# Nanobody variants against a regulator of ribonuclease activity B domain

The target is a regulator of ribonuclease activity B domain-containing protein from Bacteroidota.

Target sequence: MQTDLTQLKSIFIKMNEDGFDTKSSLKWSFYFIDTRKDKLELLFRELKDYNYVIEKFDFNKDDEWVLQVSKIDSLTPEKLHKRNIAFNELADFYDAKLYDGWDVEKL

Starting nanobody, numbered sequentially along the chain: QVQLQESGGGLVQAGGSLRLSCAASGYDFSLLVMAWYRQAPGKEREFVAAIDTGGVTVYADSVKGRFTISRDNAKNTVYLQMNSLKPEDTAVYYCAARDLDVLLSPLYWGQGTQVTVSS

Predicted complex (target, then binder):
């Protein structure tokens, strides 16, 4: 996944304008993709120790597994930028196809 | 400050076996997720196998059933047992680690050990 701190700052401004209080705790989701379930399972075993939980873990119509993990967190653009970089590296370490991105929802 | 040192590479005939070792130092090995990668001439570095702190393993499709990753926490060492070797397994093999005690830890890499499989 490409990540750009300036773009994230603009996205956070827009989120606050749209009624997300980014200074509060929100439910942040992160998505990992691979053709093999076992690589994503091992990847999740690392994240489990940092209080991530599985929201969805399904095989899609493109013959790929999609792992959606979530955490209740209070993120800034700087923290999310670092998280995106680290999740790209995490995907690479477990030989997952990609870290596909993030989204957020109100609690 | 994880330091990784591979050993056990060499020349072996096709169909043969070889065991690689990677000694880790400078950190608590029980907190490391360990992996092997390899790089053949003119190719990108590719994943071979990983083993987490609890001993759960994953393998690349190209080596599944022939290679076994294992760890000995008492010796701070991860191993790669390579059986039924093929010329296409010829590569520099690298040990890699992630430190689970440091959230978002970077990858640590060894210097590599050459494996050459002759036909």
């Amino acid at each position: 996944m490409q990540t750009d701190l300036t773009q994230l700052k603009s996205i956070f401004i827009k989120m606050n304008e749209d009624g997300f209080d980014t200074k509060s705790s929100l439910k942040w989701s992160f998505y990992f993709i691979d053709t093999r379930k076992d690589k994503l399972e091992l990847l999740f075993r690392e994240l489990k120790d940092y209080n991530y939980v599985i929201e969805k873990f399904d095989f899609n119509k493109d013959d790929e597994w999609v792992l959606q993990v979530s955490k209740i967190d209070s993120l800034t653009p700087e923290k999310l930028h670092k998280r995106n970089i680290a999740f790209n590296e995490l995907a690479d370490f477990y030989d997952a196809k990609l870290y596909d991105g993030w989204d957020v929802e109100k609690l | 400050q994880v330091q990784l040192q591979e050993s056990g590479g060499g020349l072996v005939q096709a169909g043969g076996s070889l065991r690689l070792s990677c000694a880790a130092s400078g950190y608590d090995f029980s907190l490391l997720v360990m992996a092997w990668y390899r790089q053949a001439p003119g190719k990108e570095r590719e994943f071979v196998a990983a083993i987490d702190t609890g001993g759960v393993t994953v393998y690349a499709d190209s080596v599944k059933g022939r290679f076994t990753i294992s760890r000995d926490n008492a010796k701070n060492t991860v191993y790669l047992q390579m059986n039924s070797l093929k010329p296409e397994d010829t590569a520099v093999y690298y040990c890699a680690a992630r430190d689970l005690d440091v959230l978002l830890s970077p990858l640590y890499w060894g210097q590599g050990t050459q494996v050459t499989v002759s036909s």

All structures and outcomes here are computed predictions, and binding has not been measured.

## 1. L to E at position 104

The first candidate swaps L to E at position 104, in the binder's CDR3 loop, and is predicted to boost binding. The leucine rests against target A86. Glutamate keeps that contact and adds a salt bridge to target R83, so the gain probably comes from placing an acid beside a basic patch. The swap is carried forward.

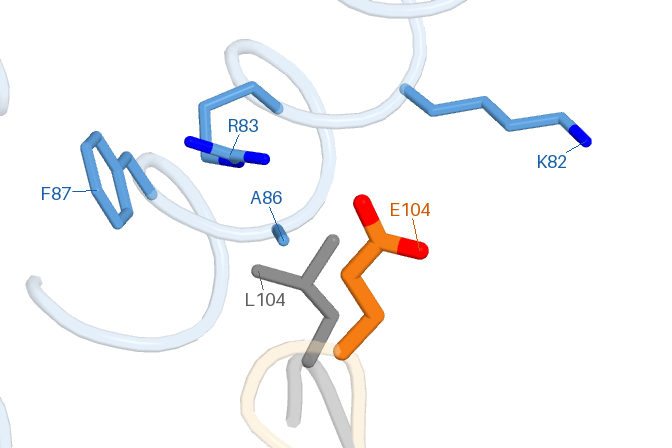
L to E at position 104 near target K82, R83, A86 and F87, with the old side chain gray, the new one orange and target residues blue. Each close-up shows one of several predicted models, with close polar atoms joined by dashes; the description keeps to bonds found in a majority of the models.

## 2. V to D at position 58 and V to W at position 102

Swapping V to D at position 58 in CDR2 and V to W at position 102 in CDR3 brings a large predicted loss. In the best design so far, binder V58 lies against target D38, K39 and L42, while binder V102 makes a backbone hydrogen bond to target Y50. The candidate cannot be placed reliably on the target. Repulsion from target D38 or the bulk of tryptophan could be responsible, and both swaps are dropped.

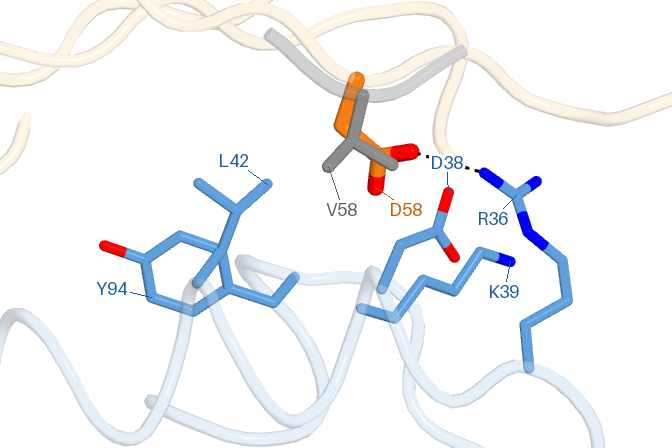
V to D at position 58, with target R36, D38, K39, L42 and Y94.

## 3. Y to W at position 59

A swap of Y to W at position 59, in CDR2, is predicted to diminish binding. Either residue forms a backbone hydrogen bond to target R36. Binder K64 no longer sits near the like charge of that arginine, which should if anything help, so the contacts do not explain the loss. Tyrosine stays.

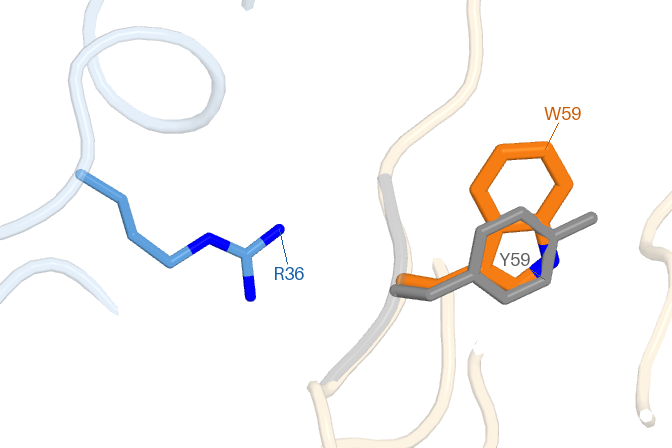
Y to W at position 59, beside target R36.

## 4. R to Y at position 98

This candidate changes R to Y at position 98, in CDR3, and the predicted loss is large. The arginine forms a salt bridge with target E46 and lies along target L90 and F93. With tyrosine, the arrangement of the complex becomes uncertain. A rigid, neutral ring presumably cannot replace a flexible chain with a charged tip, and arginine is retained.

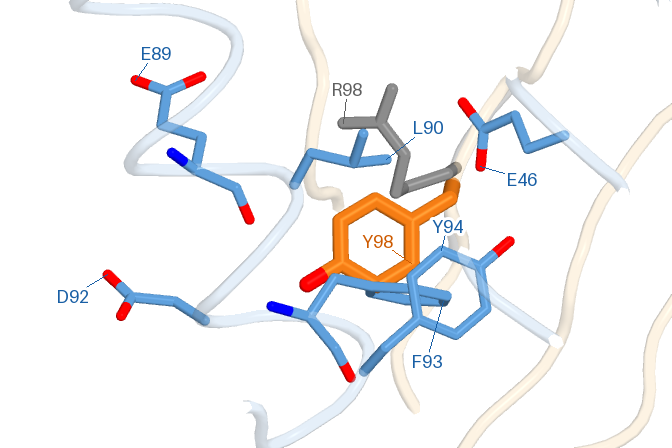
R to Y at position 98, laid onto the earlier design's pose, with target E46, L90, F93 and Y94.

## 5. V to M at position 33

Changing V to M at position 33, in CDR1, gives a predicted loss. Valine sits against the rings of target F93 and Y94, whereas no dependable contacts can be assigned to methionine. Both are nonpolar, which suggests that the longer chain lacks room. The swap is set aside.

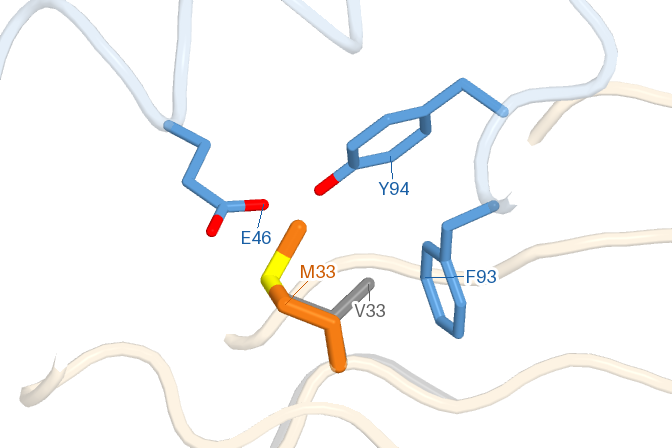
V to M at position 33, with target E46, F93 and Y94.

## 6. L to I at position 107

The swap of L to I at position 107, in CDR3, is predicted to boost binding greatly. Leucine contacts target F93, and isoleucine reaches target E89 as well. Elsewhere, binder V33 now meets target E46, and binder L103 meets target Y52. The two side chains are isomers, so branching nearer the backbone may seat the loop more snugly against the target's helix. This becomes the best design so far.

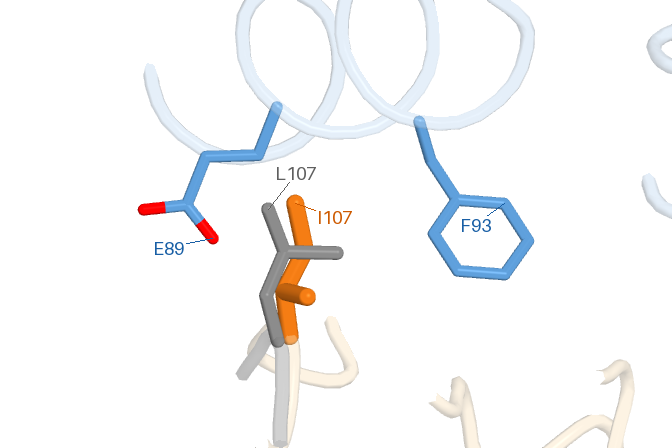
L to I at position 107, with target E89 and F93.

## 7. E to D at position 104

Going from E to D at position 104 is predicted to diminish binding. In the best design so far, this CDR3 glutamate lies against target K82, R83 and A86 and forms salt bridges with both basic residues. Aspartate only grazes target A86, and binder V58 also loses contact with target K39. The charge is unchanged, so the shorter reach is the likely cause. Glutamate stays.

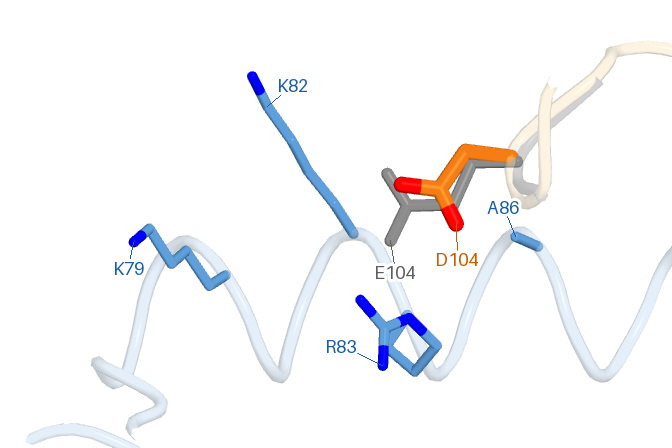
E to D at position 104, with target K79, K82, R83 and A86.

## 8. R to L at position 98

A swap of R to L at position 98 produces a large predicted loss. Leucine nestles among target E46, L90, F93 and Y94 but cannot form arginine's salt bridge to E46. Nearby contacts shift too: binder L100, for example, trades its backbone hydrogen bond to target Y50 for packing against target Y50 and L90. Added nonpolar contact apparently does not repay the lost charge pair, and the swap is dropped.

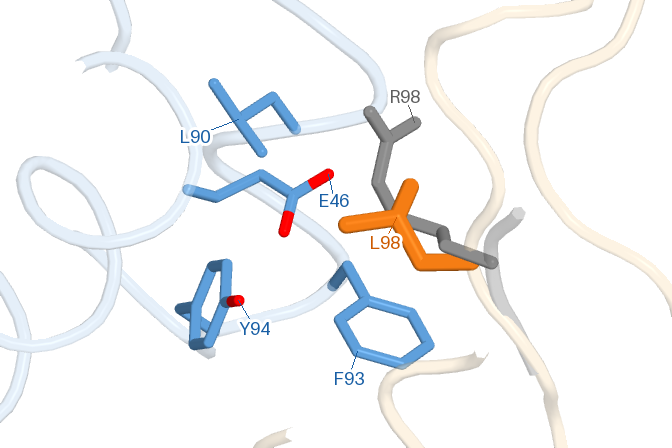
R to L at position 98, with target E46, L90, F93 and Y94.

## 9. V to R at position 58

Here the swap is V to R at position 58, which is predicted to diminish binding sharply. Valine fits against target D38, K39 and L42, while the arginine candidate has no trustworthy placement. Arginine could in principle pair with target D38, but its size and the nearby positive charges of target R36 and K39 may outweigh that. Valine is kept.

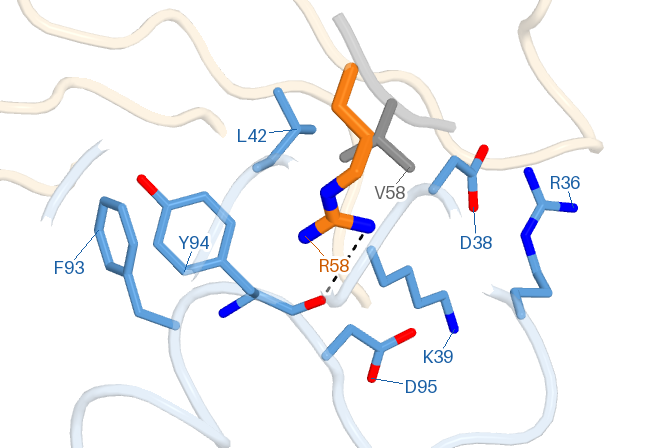
V to R at position 58, with target R36, D38, K39, L42 and Y94.

## 10. A to W at position 97

Swapping A to W at position 97, at the start of CDR3, leads to a large predicted loss. Both residues make only marginal contact with target F93, and binder V33 loses its contact with target E46. So small a change hardly explains the result, although the bulky ring may disturb the binder's own packing. Alanine remains.

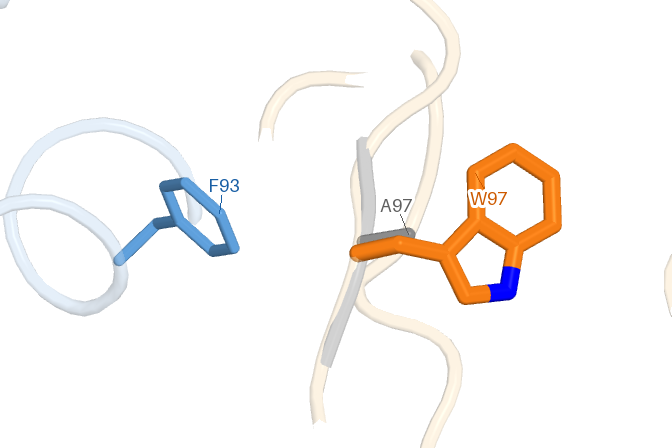
A to W at position 97, beside target F93.

## 11. V to A at position 33 and V to N at position 102

This candidate combines V to A at position 33 with V to N at position 102, for a predicted gain. In CDR1, alanine keeps contact with target F93 but gives up target E46 and Y94. In CDR3, asparagine preserves the backbone hydrogen bond to target Y50.

Binder A50 now meets target Y94, and binder I107 meets target D92. Other contacts lapse, including the salt bridge from binder E104 to target K82 and the backbone hydrogen bond from binder D101 to target Y50. A smaller residue 33 may let the surfaces settle differently, but neither swap can be credited alone. Both are carried forward.

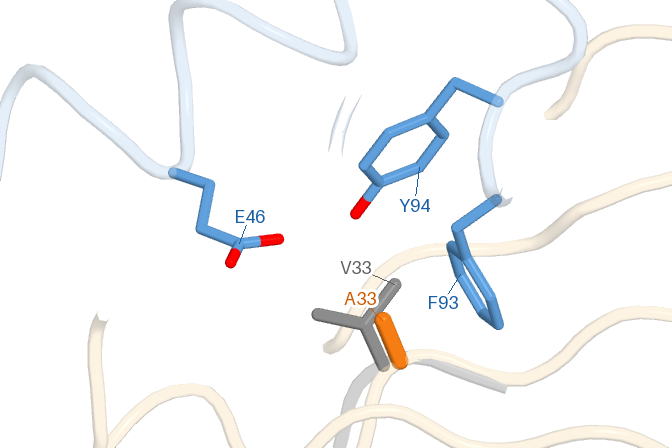
V to A at position 33, with target E46, F93 and Y94.

## 12. V to E at position 56 and V to N at position 58

Two CDR2 swaps, V to E at position 56 and V to N at position 58, are together predicted to diminish binding greatly. Glutamate stays against target R45 but loses target L42. Asparagine retains contact with target D38 and L42 and adds a hydrogen bond to the D38 backbone, while binder A50 parts from target Y94. Polar groups are probably poor cover for the nonpolar target L42, though each swap's share is unknown. Neither is kept.

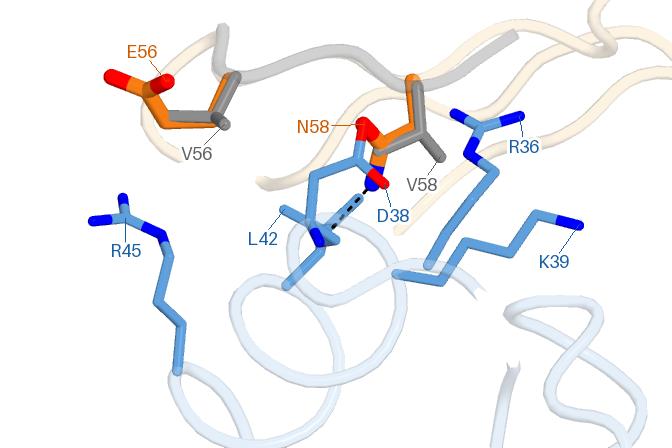
V to E at position 56 and V to N at position 58, with target D38, K39, L42 and R45.

## 13. L to I at position 103

With L to I at position 103, in CDR3, predicted binding is essentially unchanged. Isoleucine keeps the backbone hydrogen bond to target Y50 and the packing against target Y50, R83 and F87, and it also touches target Y52. This largely aromatic patch seems to accept either shape. The best design so far keeps leucine.

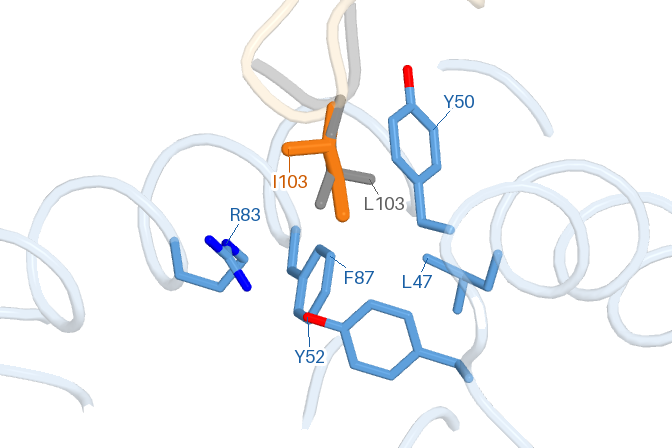
L to I at position 103, with target L47, Y50, Y52, R83 and F87.

## 14. R to H at position 98 and I to M at position 107

Pairing R to H at position 98 with I to M at position 107 results in a large predicted loss. Histidine still touches target F93, but it loses target L90 and offers target E46 a hydrogen bond in place of a salt bridge. Methionine keeps target F93, loses target D92 and gains a backbone hydrogen bond to target E89. The missing charge pair would fit the other losses at position 98, although methionine may contribute. Both CDR3 swaps are dropped.

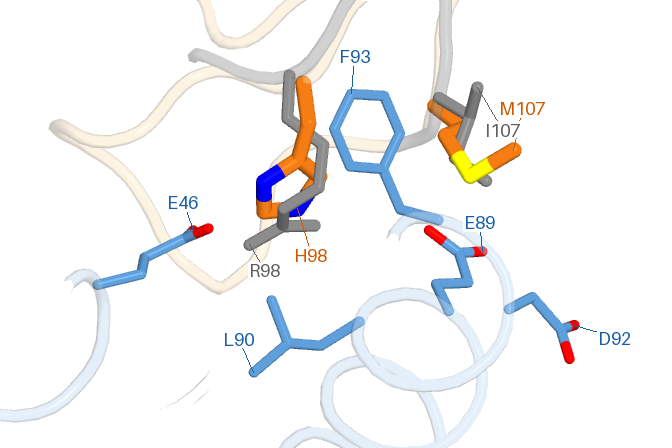
R to H at position 98 and I to M at position 107, with target E46, E89, L90, D92 and F93.

## 15. L to T at position 100

Changing L to T at position 100, in CDR3, is predicted to boost binding. Like leucine, threonine touches target E46 and makes a backbone hydrogen bond to target Y50. Next door, binder D101 regains its own backbone hydrogen bond to that tyrosine. The smaller, more polar side chain may help the loop line up with target Y50, and it joins the best design so far.

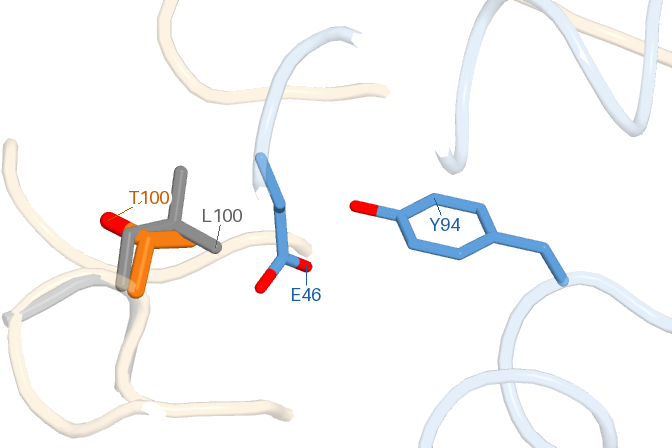
L to T at position 100, with target E46 and Y94.

## 16. P to R at position 106

A swap of P to R at position 106, in CDR3, leaves predicted binding about level. Both residues merely brush target E89, so the new charge finds no salt bridge. Binder E104 gains contact with target K82 and binder I107 gains a backbone hydrogen bond to target E89, without evident benefit. Proline stays.

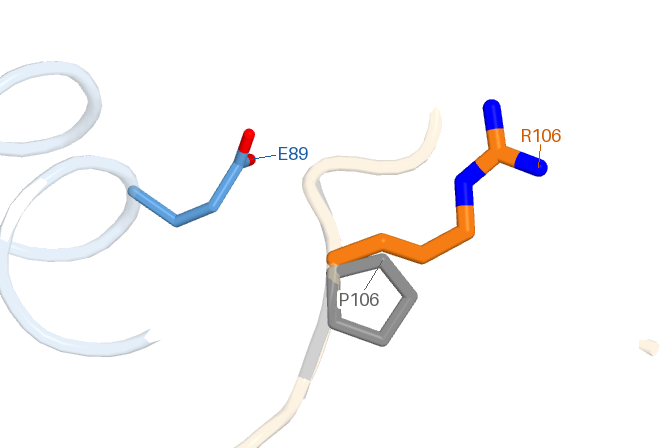
P to R at position 106, beside target E89.

## 17. V to Q at position 56

Swapping V to Q at position 56, in CDR2, gives neither a clear predicted gain nor a loss. Glutamine lies against target L42 and R45 as valine does, although binder D52 loses contact with target L42. Its methylene groups may stand in for valine's nonpolar surface. The swap is not adopted.

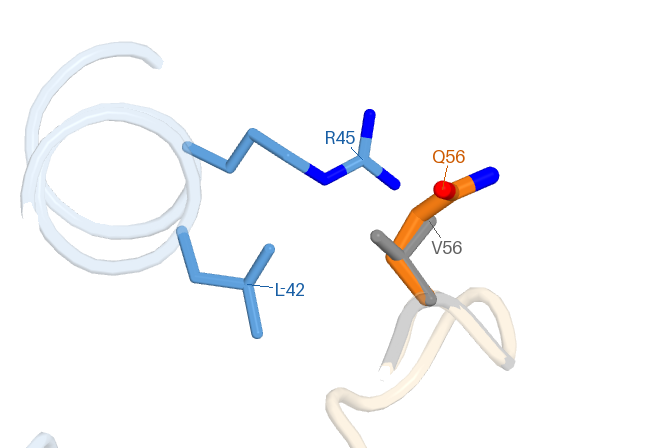
V to Q at position 56, with target L42 and R45.

## The best design and what the target favors

Candidate 15 is the best overall, with a large predicted gain over the start and a confidently modelled interface. It carries V to A at position 33, L to T at position 100, V to N at position 102, L to E at position 104 and L to I at position 107.

Final sequence: QVQLQESGGGLVQAGGSLRLSCAASGYDFSLLAMAWYRQAPGKEREFVAAIDTGGVTVYADSVKGRFTISRDNAKNTVYLQMNSLKPEDTAVYYCAARDTDNLESPIYWGQGTQVTVSS

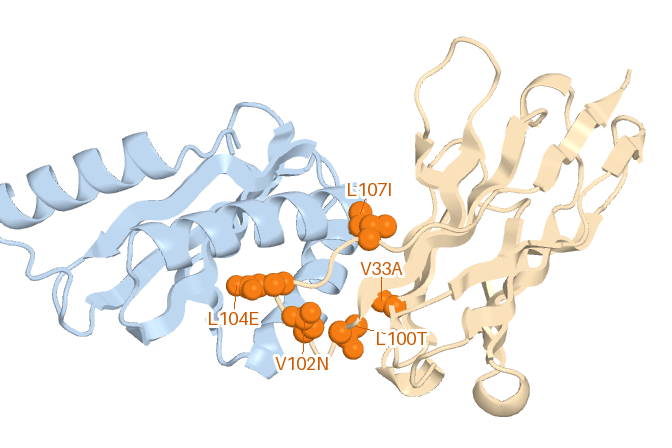
The whole final complex, with the target pale blue, the binder pale orange and the side chains that differ from the start as orange spheres.

The predictions favor a binder that surrounds target F93, here with A33, A35, R98 and I107, while framework Y37 hydrogen bonds to the target backbone at D92 and F93. Position 98 calls for arginine, which combines packing with a salt bridge to target E46. Isoleucine is strongly preferred to leucine at 107, and small residues suit 33 and 97.

Along CDR3, binder residues 100 to 103 hold target Y50 through backbone hydrogen bonds, with threonine favored at 100 and either leucine or isoleucine at 103. Glutamate outperforms leucine and aspartate at 104, near target K82 and R83, although its salt bridges are absent from the final model.

On the CDR2 side, binder D52 and framework D61 pair with target R45 and R36, respectively. Target L42 is best served by a compact, nonpolar valine at binder position 58, while 56 accepts valine or glutamine. The predictions argue against charged or polar residues at 58, added bulk at 33, 59 or 97, and giving up the arginine at 98.